Interviewer: The target is a Pseudomonas addiction module toxin of the RelE/StbE family: MPLEWSDQALDDLADIIDYVEQHNSNASVALQHKVGAATQRLSSIPYSYRSGRVPGTREMVVNSNYLLVYRVNGRIRILTLVHTRQQYPRNS

The starting nanobody, numbered sequentially, is: QLQLVESGGGLVQAGGSMRLSCAASGTDELITYGWHRQAPGKQRELVAKILRRRTNYDDSVKGRFTISRDNTKNTVYLQMNSLKVEDTAVYYCAAWNILFPDLTYWGQGTQVTVSS

Co-folded model of the target and the binder:
Amino acid sequence: MPLEWSDQALDDLADIIDYVEQHNSNASVALQHKVGAATQRLSSIPYSYRSGRVPGTREMVVNSNYLLVYRVNGRIRILTLVHTRQQYPRNS
Amino acid sequence: QLQLVESGGGLVQAGGSMRLSCAASGTDELITYGWHRQAPGKQRELVAKILRRRTNYDDSVKGRFTISRDNTKNTVYLQMNSLKVEDTAVYYCAAWNILFPDLTYWGQGTQVTVSS
């Protein structure tokens, strides 16, 4: 199934990777690999992960600290990445 | 396969400025572009990198060098100001997909020589 990234998700990915690198470069590289592996699995089995906190979305654990939030509608669209302890959705 | 071609190097006096260019053969929003340099007898080191709106610089060049990208030309630039003799090196353009960080594509390198 085709997979695409929203602009928000791309910005979140870049921000998270930069933040982690500033604290631990090995952890940053490991997170990059885990996100890569996660998107490959998601393309193969898009409905195997749990329903998300926001209606119409799903969530996939990347590691103990980060989740991918995505939608499936003929394509996979990654909407954002969030920290597991981060409030999501943000206060609206 | 991603191809990278550098240009813009040469001889410049200390205190001067120079802009390096790196033309890339493909586009992808997950590609990080970087400039590395290698001085004689030293290891190749990252100088600057750019991914989307995020830029990072080695401390030795902060405030003097600026990395930027023109998406319409698929070209990455390194603007080098206030050049010092210690900036003399071969400068390499590099690219890697953030999801496949073990695979780096390299240009051929361009010599920058800063004379006093």
């Amino acid at each position: 199934m085709p997979l695409e990234w929203s602009d928000q998700a791309l910005d979140d990915l870049a921000d998270i990777i930069d933040y982690v690198e500033q604290h631990n470069s090995n952890a940053s590289v490991a997170l990059q690999h885990k996100v890569g592996a996660a998107t490959q699995r998601l393309s193969s089995i898009p409905y195997s992960y749990r329903s998300g906190r926001v209606p119409g979305t799903r969530e996939m654990v990347v590691n103990s600290n980060y989740l991918l939030v995505y939608r499936v509608n003929g394509r996979i669209r990654i909407l954002t990445l969030v920290h597991t302890r981060q409030q999501y959705p943000r206060n609206s | 396969q991603l191809q990278l071609v550098e240009s813009g190097g040469g001889l410049v006096q200390a205190g001067g400025s120079m802009r390096l260019s790196c033309a890339a053969s493909g586009t992808d929003e997950l590609i990080t572009y970087g400039w590395h340099r290698q001085a004689p007898g030293k290891q190749r080191e990252l100088v600057a990198k750019i991914l989307r709106r995020r830029t990072n610089y080695d401390d030795s060049v902060k405030g003097r060098f600026t990395i930027s990208r023109d998406n319409t030309k698929n070209t990455v630039y390194l603007q080098m100001n206030s050049l010092k003799v210690e900036d003399t090196a071969v400068y390499y353009c590099a690219a890697w997909n953030i999801l496949f960080p073990d695979l780096t594509y390299w240009g051929q390198g361009t010599q920058v020589t800063v004379s006093s």

Designer: All structures and effects on binding are a model's predictions, presumably reasonable but not measured.

Interviewer: What happens with L to V at binder position 99 and P to Y at position 101?

Designer: The pair is expected to hurt. V99 keeps leucine's contacts with target V35 and G36, and Y101 adds target V29, but binder D102 loses its hydrogen bond to target H33. That loss may outweigh the added packing.

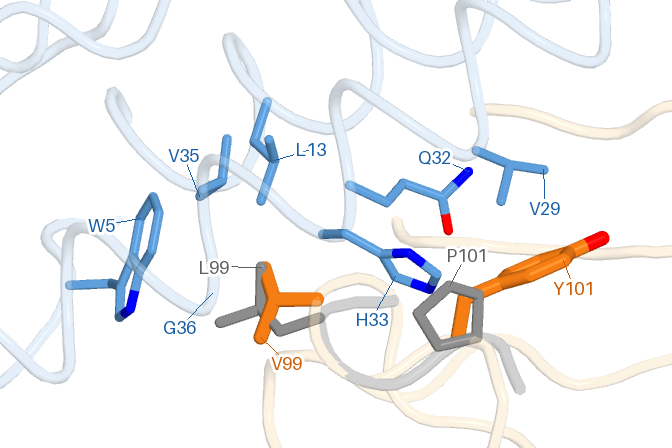
Binder V99 and Y101 near target V29, H33 and V35, with old side chains gray, new ones orange and target residues blue. In every panel, a dashed line is a polar contact in that particular model; the text counts only contacts that most of the models share.

Interviewer: And K to R at position 49 with I to V at position 98?

Designer: The prediction is level, so the start remains our reference. R49 preserves the salt bridge to target E21, while the shorter V98 retains target I17 and Q32 but no longer reaches L13.

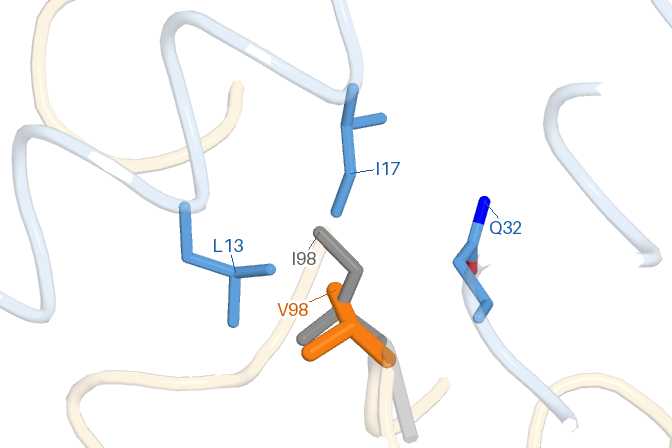
I to V at position 98, near target L13, I17 and Q32.

Interviewer: What about E to P at position 29, again with I to V at position 98?

Designer: This comes out ahead in the prediction and becomes the reference. Proline still rests against target L10 but removes a negative charge beside target D7. V98 behaves as before, so relief of repulsion is a plausible explanation, though proline is never tested alone.

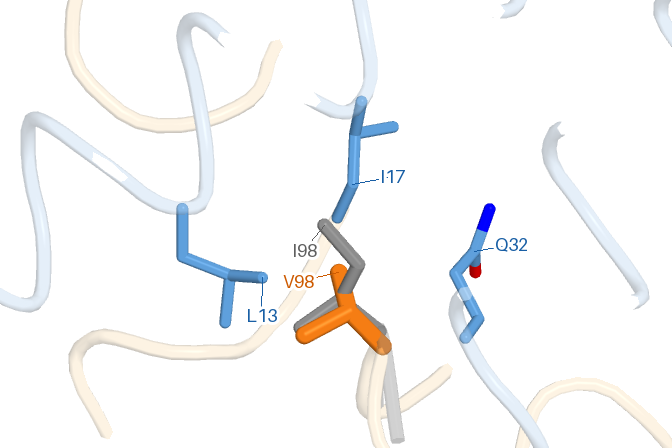
I to V at position 98, beside target L13, I17 and Q32.

Interviewer: L to Y at position 30 and W to S at position 96?

Designer: That is expected to be a weaker binder. Y30 meets the same target residues as leucine, W5 and L10, and S96 gives up only a glancing touch on target Q32. The contacts leave the decline unexplained.

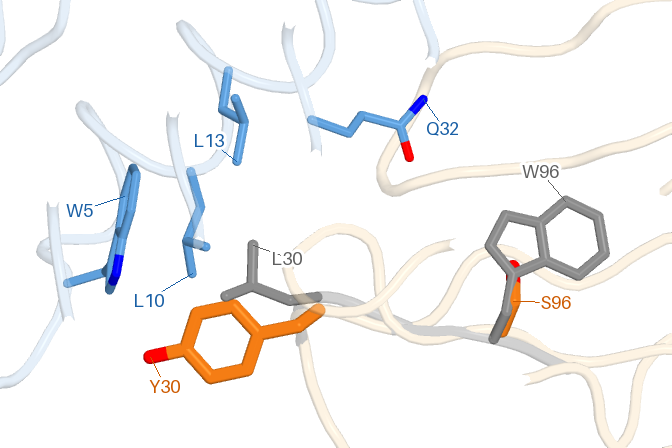
Binder substitutions Y30 and S96, with target W5, L10 and Q32.

Interviewer: How about T to A at position 32 and R to H at position 52?

Designer: Together they are expected to help, and both are kept. Position 52 trades a salt bridge with target D11 for a hydrogen bond to target D7, while binder R54 takes up D11 and binder K49 gains target D18. Position 32 makes no lasting contact either way, but could contribute indirectly.

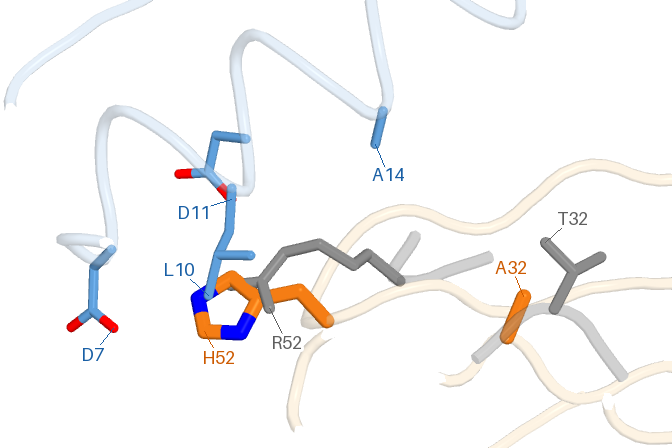
Binder substitutions A32 and H52, with target D7, L10 and D11.

Interviewer: R to G at position 53 with L to Y at position 99?

Designer: The design comes out behind in the prediction. Tyrosine adds hydrogen bonds to target W5 and T39, but glycine surrenders a salt bridge to target D11. Extra contacts need not mean a better fit.

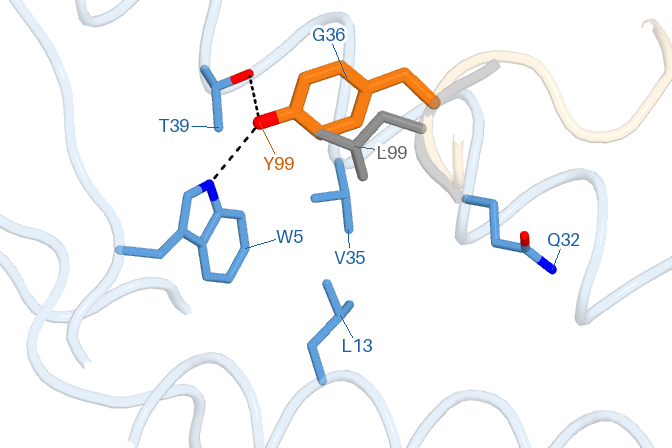
L to Y at position 99, near target W5, V35 and T39.

Interviewer: Suppose L to Y at position 99 comes with K to Y at position 49?

Designer: That is also expected to hurt. Y99 again bonds to target W5 and T39, while Y49 only grazes target D18 and E21, where lysine forms salt bridges. Both Y99 trials remove a positive charge, so its own effect is unclear.

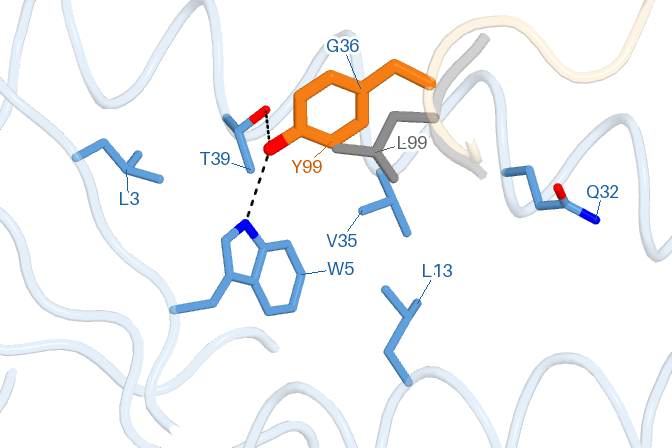
L to Y at position 99, beside target W5, G36 and T39.

Interviewer: L to F at position 30 and D to Y at position 102?

Designer: This is expected to be a much weaker binder. F30 extends to target L13, and Y102 lies against target H33 while preserving the hydrogen bond. The rings may be too bulky, but the contacts don't account for the drop.

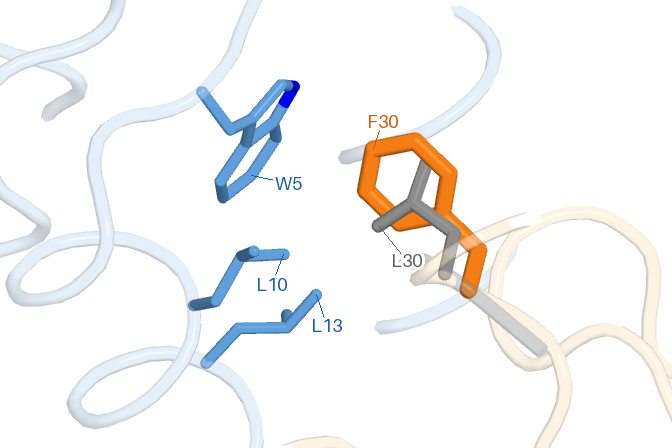
L to F at position 30, near target W5, L10 and L13.

Interviewer: What does L to F at position 51 do with R to E at position 53?

Designer: No real change is predicted, so neither is kept. F51 spans target L13 as well as A14, while E53 loses the salt bridge to target D11. A gain and a loss may cancel.

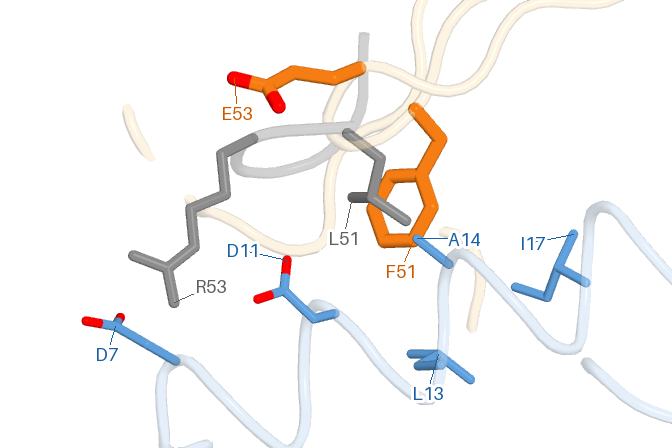
Binder substitutions F51 and E53, with target D11, L13 and A14.

Interviewer: K to N at position 49 and R to N at position 54?

Designer: They come out behind in the prediction. The salt bridges these positions make with target D11, D15, D18 and E21 disappear. N54 hydrogen-bonds to D15 and D18, but neutral amides probably suit this acidic stretch of helix less well.

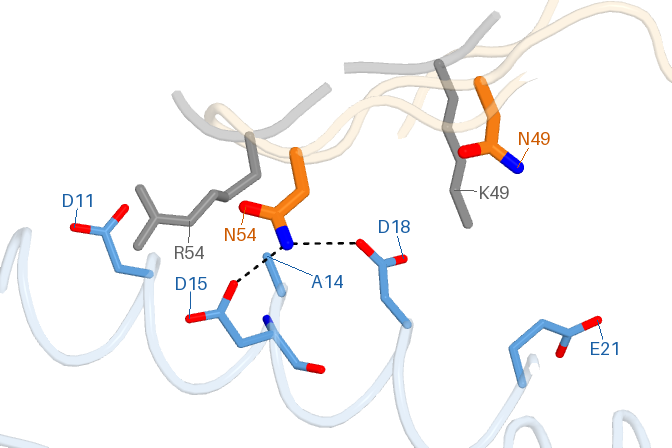
Binder substitutions N49 and N54, with target D15, D18 and E21.

Interviewer: And K to N at position 49 with V to S at position 98?

Designer: A weaker binder is expected. N49 again loses target D18 and E21, and the small, polar serine only skims target I17, which valine sits against. Either loss could matter.

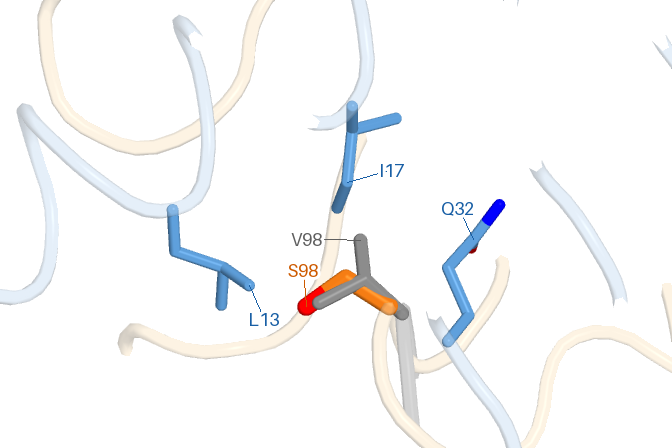
V to S at position 98, near target L13, I17 and Q32.

Interviewer: P to W at position 29 and L to M at position 30?

Designer: The pair falls far behind in the prediction. Position 29 shifts from target L10 to W5, while M30 touches both, as leucine does. Losing proline's rigidity might unsettle the loop, but the contacts alone explain little.

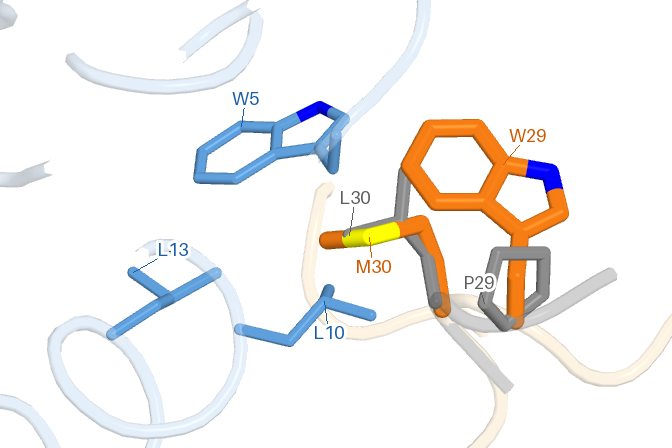
Binder substitutions W29 and M30, with target W5, L10 and L13.

Interviewer: What about L to F at position 51 with H to R at position 52?

Designer: This is expected to be a stronger binder and becomes the reference. F51 adds target L13, R52 forms salt bridges with target D7 and D11, and binder R54 and N56 engage target D18. Hydrophobic packing and charge pairing may both contribute.

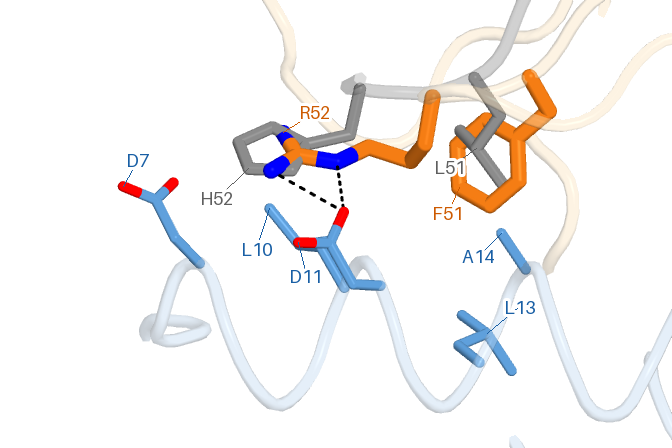
Binder substitutions F51 and R52, with target D7, D11 and L13.

Interviewer: R to K at position 54 and F to S at position 100?

Designer: The prediction is about even, and the reference stands. Lysine maintains the salt bridges to target D15 and D18, and serine loses only a faint contact with target Q40.

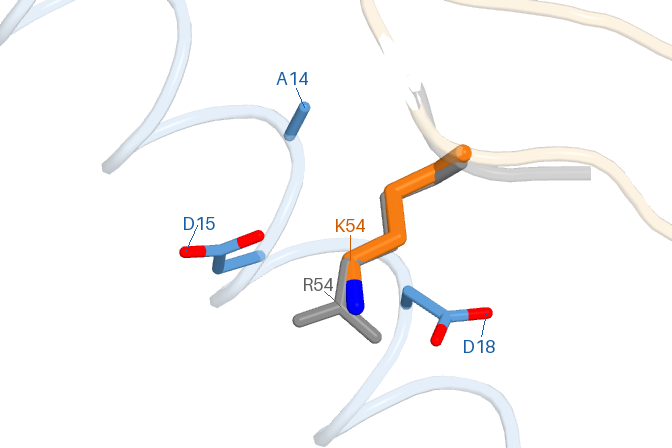
R to K at position 54, near target A14, D15 and D18.

Interviewer: L to G at position 30 with A to S at position 32?

Designer: These are expected to hurt. Glycine has no side chain to cover target W5 and L10, which seems the likelier cause, since position 32 still makes no stable contact.

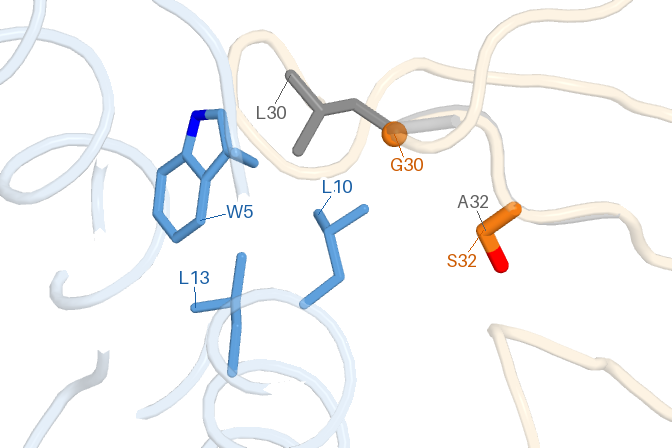
Binder substitutions G30 and S32, with target W5, L10 and L13.

Interviewer: R to K at position 54 with F to V at position 100?

Designer: They come out level in the prediction and aren't kept. K54 again pairs with target D15 and D18, suggesting that either positive side chain serves. The light touch of binder F100 on target Q40 again looks dispensable.

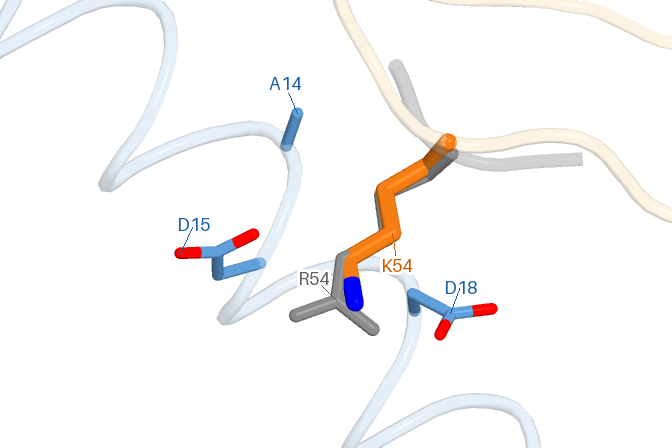
R to K at position 54, beside target A14, D15 and D18.

Interviewer: Which design is best overall?

Designer: The one carrying P29, A32, F51 and V98, with position 52 back to arginine. It comes out far ahead of the start, with a confidently predicted interface: QLQLVESGGGLVQAGGSMRLSCAASGTDPLIAYGWHRQAPGKQRELVAKIFRRRTNYDDSVKGRFTISRDNTKNTVYLQMNSLKVEDTAVYYCAAWNVLFPDLTYWGQGTQVTVSS

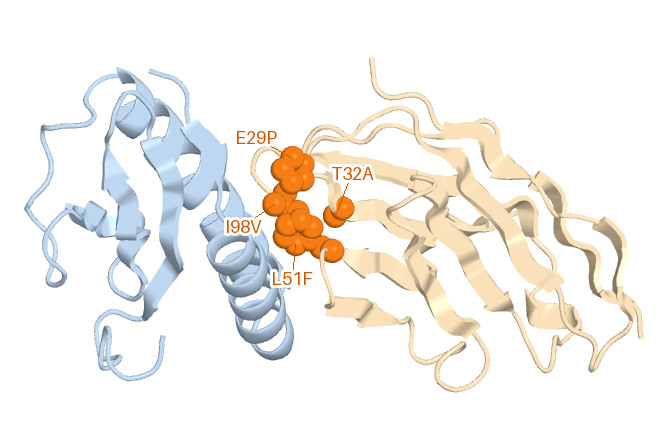
The whole complex, with the target pale blue, the binder pale orange and side chains that differ from the start as orange spheres.

Interviewer: So what does this target want from a binder?

Designer: The predictions favor positive side chains at binder positions 49, 52 and 54, facing target D7, D11, D15, D18 and E21. Alongside them, they favor nonpolar packing: binder P29 on target L10, L30 on target W5 and L10, F51 on target L13 and A14, V98 on target I17, and L99 on target V35 and G36. Binder P101 and D102 hold target H33, and binder N56 hydrogen-bonds to target D18, while position 100 appears tolerant.

Since substitutions come in pairs, the cautions are inferences. Avoid a negative charge at binder position 29, a neutral residue at 49, and replacing the leucines at 30 and 99, even with rings that offer more contacts.